Interviewer: How does a nanobody grip a surface where greasy helical side chains lie among polar groups and charged loop residues? That is the problem at this site on a bacterial lincosamide resistance protein.

The target sequence is: MQAELVLALWTLFEENDLQVCLDGGWAVDAALGQQTRPHGDLDIALPASRVPALRQLLSGLGFDEIPQPNSSEHNFVLQDRDGAQLDVHSYELNPDGSNRSGVAYIADHLSGEGWILGHRVRCVPPDWLVRFHAGYDLDDNDWHDVRLLCERFAIQVPDDFIPFLDRHSEE

The starting nanobody is: QLQLVESGGGLVQAGGSMRLSCAASGSIKNYAMGWHRQAPGKQRELVAAILGDYANYDDSVKGRFTISRDNTKNTVYLQMNSLKVEDTAVYYCARGPSLFSGEADYWGQGTQVTVSS

A model of the two together, with the target as the first chain:
């Protein structure tokens, strides 16, 4: 998905008060203030109460749901006529900012800011982006993102990435 | 039903300028809006499209044409500069489901633009 399309969609989300927060690879590049690699999709988080309005907006832009094995009310993929994909994650928070239901976001996960083509967006903060990359089956894109975030924001590289440090220590 | 009405077409000399307008009977705010053209004996082709502040242009018009919109007036514009004889066509306003596919749900009736040498 091109940066220009991401920004166009962001502007529509804000104009329709959808309360979107960027996650995933585009959130990393937003936090870094520049695009550092190609991204195949856009990951977004928003309140479950706003999902009907999101679906109506994106249907008018030619997006249709693409069934996935793990598709649910709170996790689904929309794709436009050009093959651009939107990974949608919805949640509900309690008044204290803890997770009530849906994808396990808390208010702190949704508190960051970044820039796409010089425009301010909301995104997952760098510390949480690094933590969200931890896990099994990590690839070179995961290492690319984590390395840049850790270097820029002085974050300790998670232990899950130690094997990549041994391969890429000269980078 | 959404109605789209084009205006501003006519006869212009090569190298001249012309501005087309498209008035919509309903909101355009959340939609991709576009200008298409059809020359005699040719297929209709996408000229320019706009979503929010993002505009896309056919290579043949890039740098000469500018698409814009006024959501408060439900109006889309096409400013055409440095016009060439090959720009002669019927120009159609459209509201599409997609910015880049050239698909549209609604079409205007068209306005003739004729560029004379």
């Amino acid at each position: 998905m091109q940066a220009e399309l991401v920004l166009a969609l962001w502007t529509l989300f804000e104009e329709n008060d959808l309360q979107v927060c960027l996650d995933g690879g585009w959130a990393v590049d937003a936090a870094l203030g520049q695009q550092t690699r190609p991204h195949g999709d856009l990951d977004i988080a928003l309140p479950a109460s706003r999902v009907p309005a999101l679906r109506q907006l994106l249907s008018g832009l030619g997006f249709d749901e693409i069934p996935q094995p793990n598709s649910s009310e709170h996790n689904f993929v929309l794709q436009d006529r050009d093959g651009a994909q939107l990974d949608v994650h919805s949640y509900e928070l309690n008044p204290d900012g803890s997770n009530r239901s849906g994808v396990a976001y808390i208010a702190d996960h949704l508190s960051g800011e970044g820039w796409i083509l010089g425009h301010r967006v909301r995104c997952v903060p760098p510390d949480w982006l690094v933590r969200f990359h931890a896990g099994y089956d990590l690839d070179d894109n995961d290492w690319h993102d984590v390395r840049l975030l850790c270097e820029r924001f002085a974050i300790q590289v998670p232990d899950d990435f130690i094997p990549f440090l041994d391969r890429h220590s000269e980078e | 039903q959404l109605q789209l009405v084009e205006s501003g077409g006519g006869l212009v000399q090569a190298g001249g300028s012309m501005r087309l307008s498209c008035a919509a009977s309903g909101s355009i705010k959340n939609y991709a809006m576009g200008w298409h053209r059809q020359a005699p004996g040719k297929q209709r082709e996408l000229v320019a499209a706009i979503l929010g502040d993002y505009a896309n242009y056919d290579d043949s018009v890039k740098g000469r044409f500018t698409i814009s919109r006024d959501n408060t007036k439900n109006t889309v514009y096409l400013q055409m500069n440095s016009l060439k004889v090959e720009d002669t066509a019927v120009y159609y306003c459209a509201r599409g489901p997609s910015l880049f596919s050239g698909e549209a749900d609604y079409w205007g009736q068209g306005t003739q633009v004729t560029v004379s040498s």

Designer: It has to cover the nonpolar surface without stranding polar groups away from water. Every structure and binding effect here is computed by a predictive model, not measured. Numbering runs sequentially along each chain, without an antibody scheme.

Interviewer: What does S98Y do in the binder's CDR3 loop?

Designer: It is predicted to be very damaging. Serine rests against the target's R81, whereas the tyrosine mutant has no reliable placement on the target. The ring may be too bulky here.

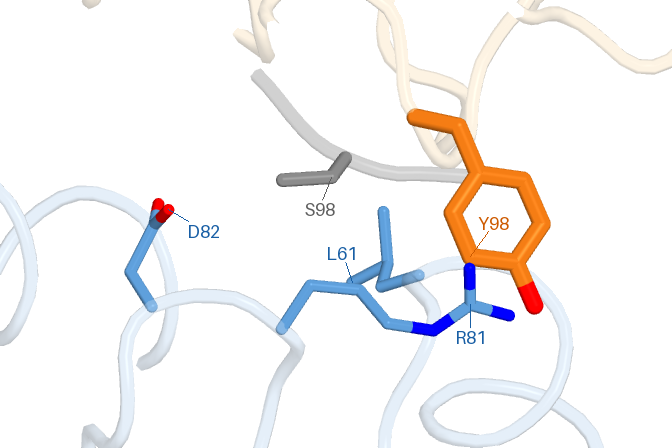
S98Y with target L61, R81 and D82; the old side chain is gray, the new one orange and the target's residues blue. Throughout, dashed lines are the polar contacts of just the one model drawn; the text goes by what most predictions agree on, which may be fewer bonds.

Interviewer: And G96M, in the same loop?

Designer: Predicted affinity falls sharply. Glycine has no steady contact to lose, yet with methionine the docking becomes uncertain. The contacts don't explain this; perhaps the loop needs glycine's small size or backbone freedom.

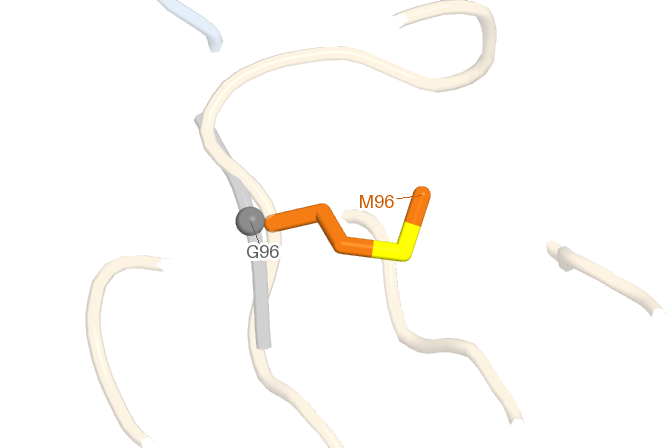
G96M, with no target residue near enough to draw.

Interviewer: What about Y54M in CDR2?

Designer: That is predicted to destabilize the complex greatly. Tyrosine lies against the target's E4, and methionine leaves no convincing bound arrangement. A flexible chain may be a poor substitute for a flat ring.

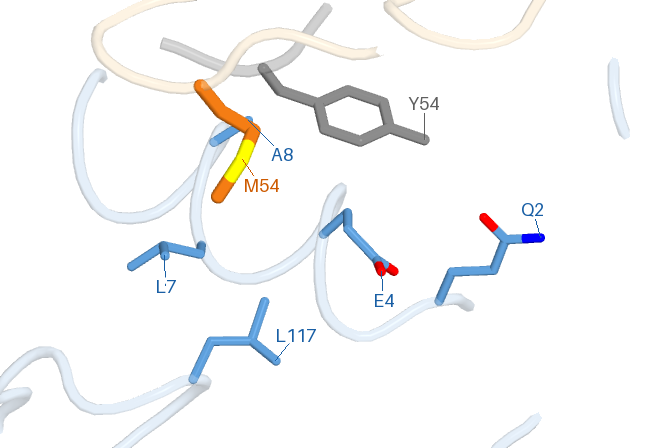
Y54M with target Q2, E4, L7, A8 and L117.

Interviewer: And Y54N?

Designer: Predicted affinity again drops steeply. The packing on target E4 gives way to an uncertain pose. Since neither a greasy chain nor a small polar amide substitutes, the position probably depends on tyrosine's shape and reach.

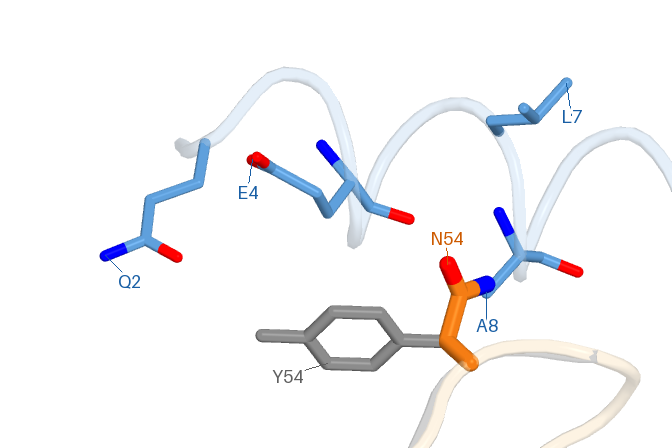
Y54N with target Q2, E4, L7 and A8.

Interviewer: How does G52V, also in CDR2, fare?

Designer: It is predicted to stabilize the complex greatly. Glycine makes no lasting contact, but valine nestles against A8, T11 and L12 on a target helix. Their methyl groups offer a nonpolar patch, which valine plausibly shields from water. This mutant becomes the working design.

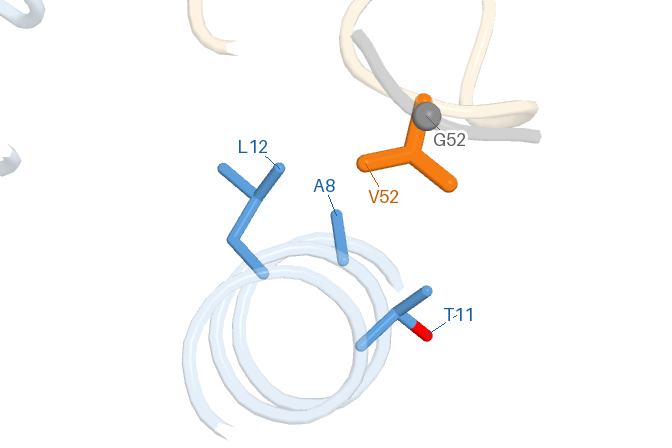
G52V with target A8, T11 and L12.

Interviewer: On that background, what does S101T do in CDR3?

Designer: It is predicted to be tolerated, with about the same affinity. Serine has a backbone hydrogen bond with the target's D82, while threonine only grazes R81 and D82. The contacts don't say why losing that bond costs so little. The working design keeps serine.

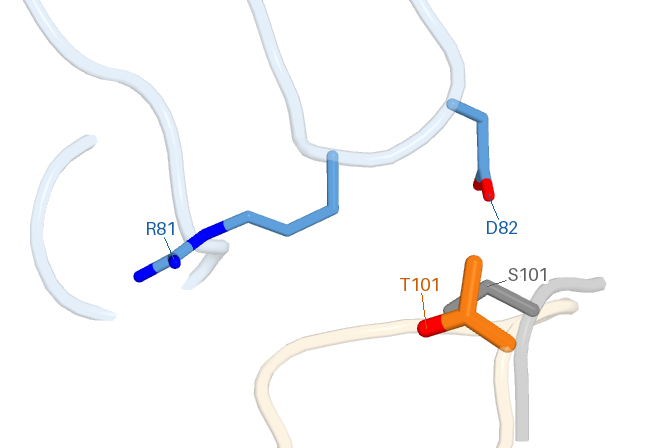
S101T with target R81 and D82.

Interviewer: And its neighbour, F100L?

Designer: The change is predicted to be severely damaging. Phenylalanine presses against target D82, and with leucine the binder cannot be placed with confidence. Both are hydrophobic, so the broad aromatic face may be what counts.

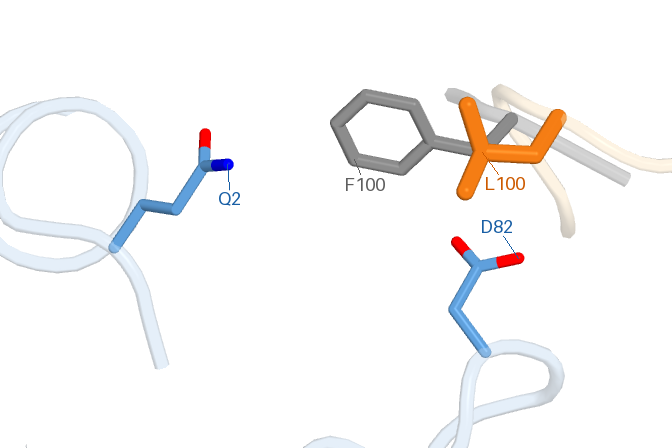
F100L with target Q2 and D82.

Interviewer: What happens with N56K in CDR2?

Designer: Predicted affinity is essentially unchanged. Neither asparagine nor lysine steadily touches the target, so the added charge presumably finds no partner. The change is not carried forward.

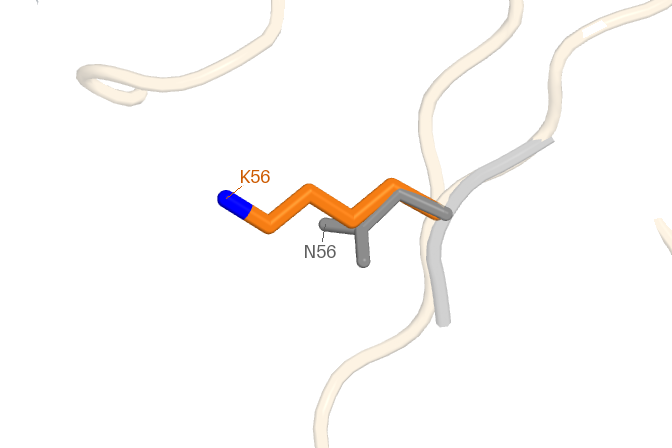
N56K, with no target residue close enough to show.

Interviewer: What about E103I in CDR3?

Designer: It is predicted to destabilize the complex badly. Glutamate lies against the target's R81 and forms a salt bridge with it; the isoleucine mutant has no dependable pose. Losing the charge pair is the likely cause.

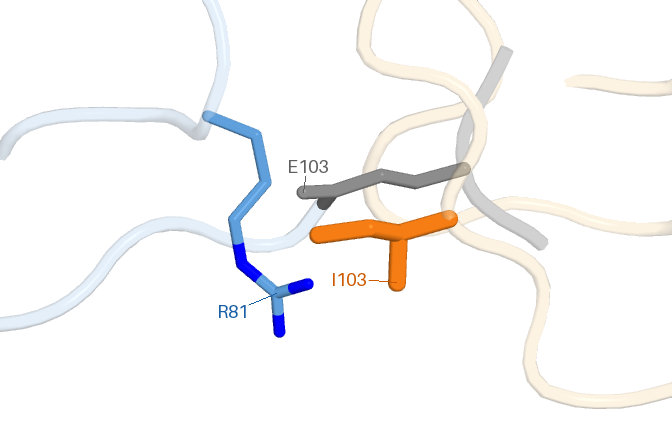
E103I with target R81.

Interviewer: Over in CDR1, how does N30L do?

Designer: Predicted affinity falls a long way. Asparagine hydrogen-bonds to target N16 while leaning on L57, and with leucine the docking is unresolved. Leucine is similar in size but lacks the amide, which suggests that the hydrogen bond matters.

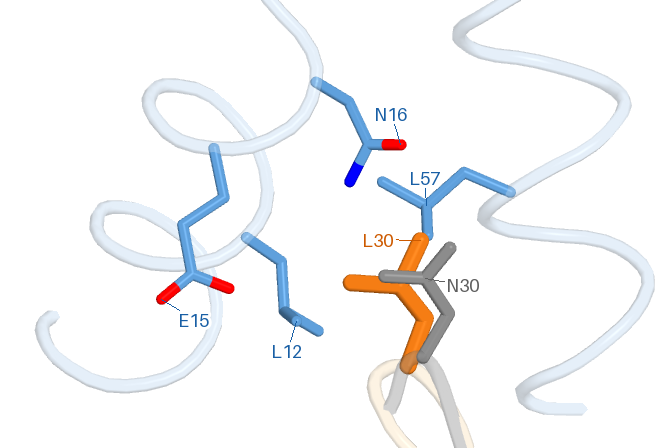
N30L with target L12, E15, N16 and L57.

Interviewer: And L99Y in CDR3?

Designer: That is predicted to be highly damaging. Either residue merely brushes target D82, but the binder shifts, and its Y54 loses a hydrogen bond to target Q2 along with packing on E4 and L5. The cost of a CDR3 change appears to be paid in CDR2.

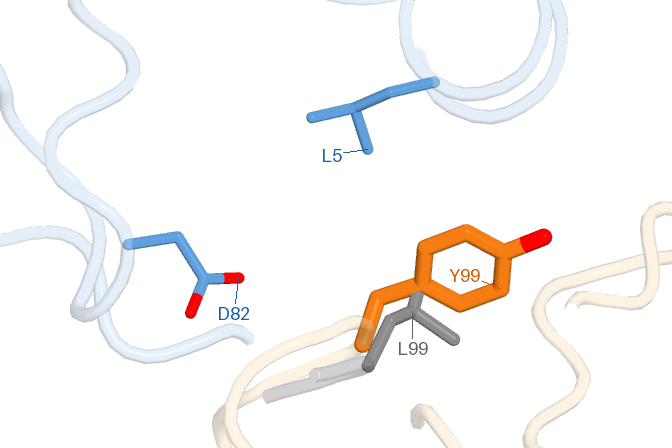
L99Y with target L5 and D82.

Interviewer: What does S98G do?

Designer: It is predicted to be roughly neutral. In the working design, serine only skims target R81 and D82, and glycine similarly skims L61. Together with the tyrosine mutant, this suggests a position that contributes little but has limited room. Serine stays.

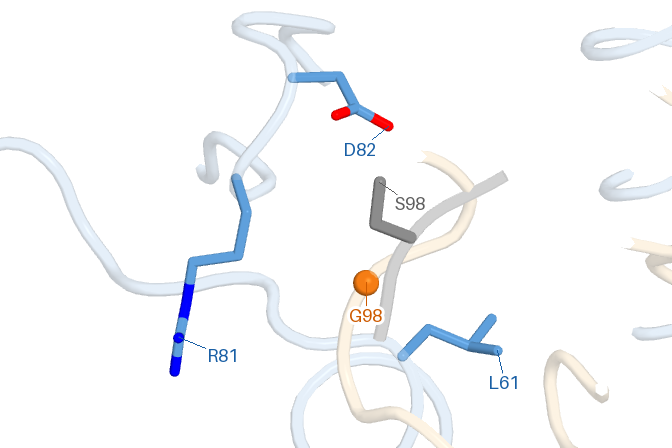
S98G with target L61, R81 and D82.

Interviewer: And next door, P97L?

Designer: It is predicted to be advantageous. Proline sits against target R81, whereas leucine reaches both G62 and R81, and the binder's L99 gains a backbone hydrogen bond with target D82. Longer reach and release from proline's rigid ring may both help. It joins G52V in the working design.

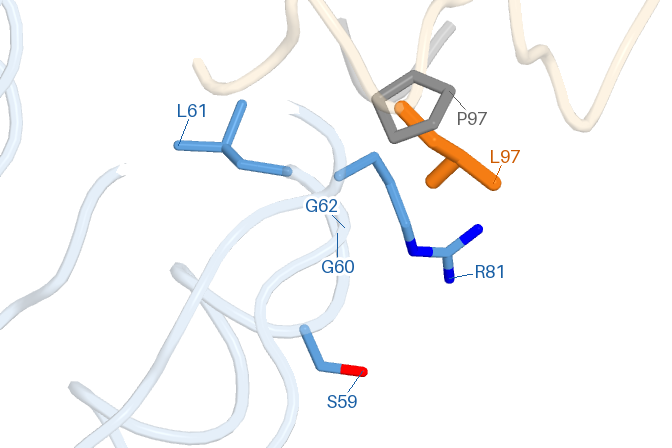
P97L with target S59, G60, L61, G62 and R81.

Interviewer: From there, what about L97G?

Designer: Predicted affinity falls heavily. Glycine makes a backbone-to-backbone hydrogen bond with target G60, but the packing on G62 and R81 goes, and binder L99 and S101 both lose their backbone hydrogen bonds with target D82. A side chain here probably braces the loop, so leucine stays.

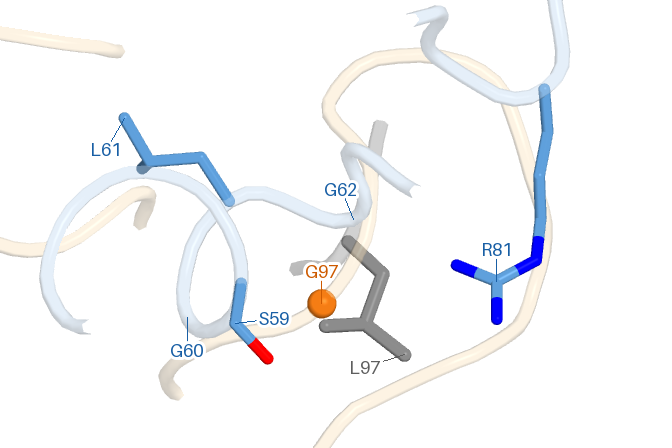
L97G with target S59, G60, L61, G62 and R81.

Interviewer: How does N30V fare in CDR1?

Designer: It is predicted to be strongly destabilizing. Valine still touches target L57, but the hydrogen bond to N16 disappears, and binder Y54 loses contact with target L5. As with leucine here, nonpolar surface seems unable to replace the amide.

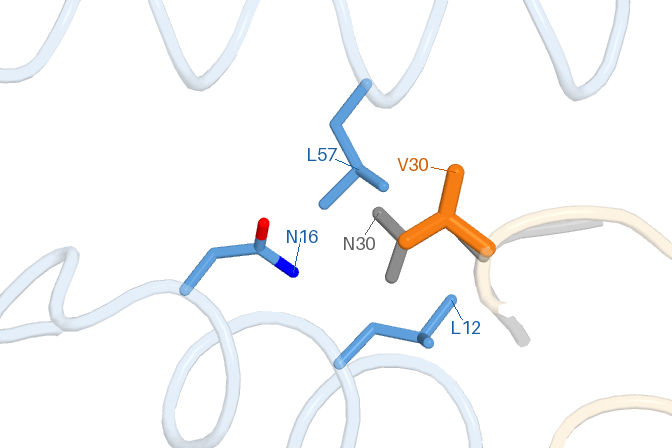
N30V with target L12, N16 and L57.

Interviewer: And V52W in CDR2?

Designer: The predicted damage is large. Valine fits against target A8, T11 and L12, while tryptophan leaves no trustworthy pose. Glycine apparently underfills this space and tryptophan overfills it.

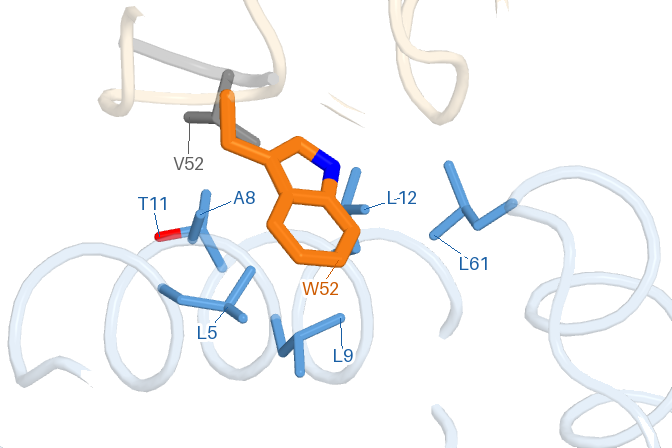
V52W with target L5, A8, L9, T11, L12 and L61.

Interviewer: Which design comes out best overall?

Designer: The one carrying G52V and P97L. Its predicted binding is far better than that of the start, and its interface is modelled with confidence.

Its sequence is: QLQLVESGGGLVQAGGSMRLSCAASGSIKNYAMGWHRQAPGKQRELVAAILVDYANYDDSVKGRFTISRDNTKNTVYLQMNSLKVEDTAVYYCARGLSLFSGEADYWGQGTQVTVSS

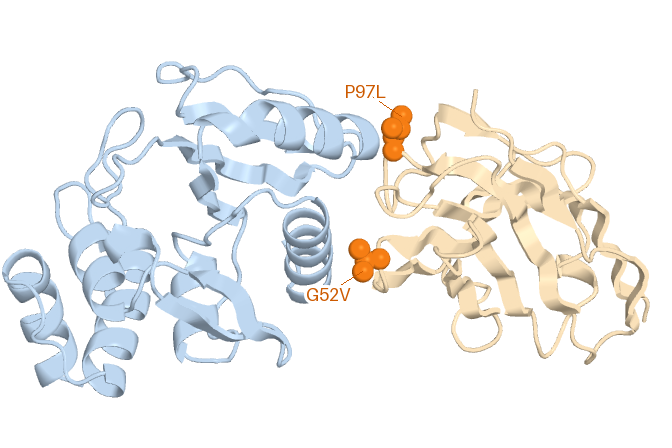
The whole final complex, with the target pale blue, the binder pale orange and the side chains that differ from the start as orange spheres.

Interviewer: So what does this target want from a binder?

Designer: Along the target's helices, the predictions favor a compact hydrophobic side chain, valine, at binder position 52, beside L51, which covers target A8, L12 and L61. They favor tyrosine at 54 to meet target Q2, E4 and L5, and asparagine at 30 to hydrogen-bond with target N16.

Against the target's loops, they favor leucine at binder position 97 for G62 and R81, an aromatic ring at 100 for D82, and a negative charge at 103 for R81. Binder positions 56, 98 and 101 are predicted to accept lysine, glycine and threonine respectively, without gain. The predictions argue against large side chains at 52, 96 and 98, tyrosine at 99, glycine at 97, and trading the polar groups at 30 or 103 for hydrocarbon.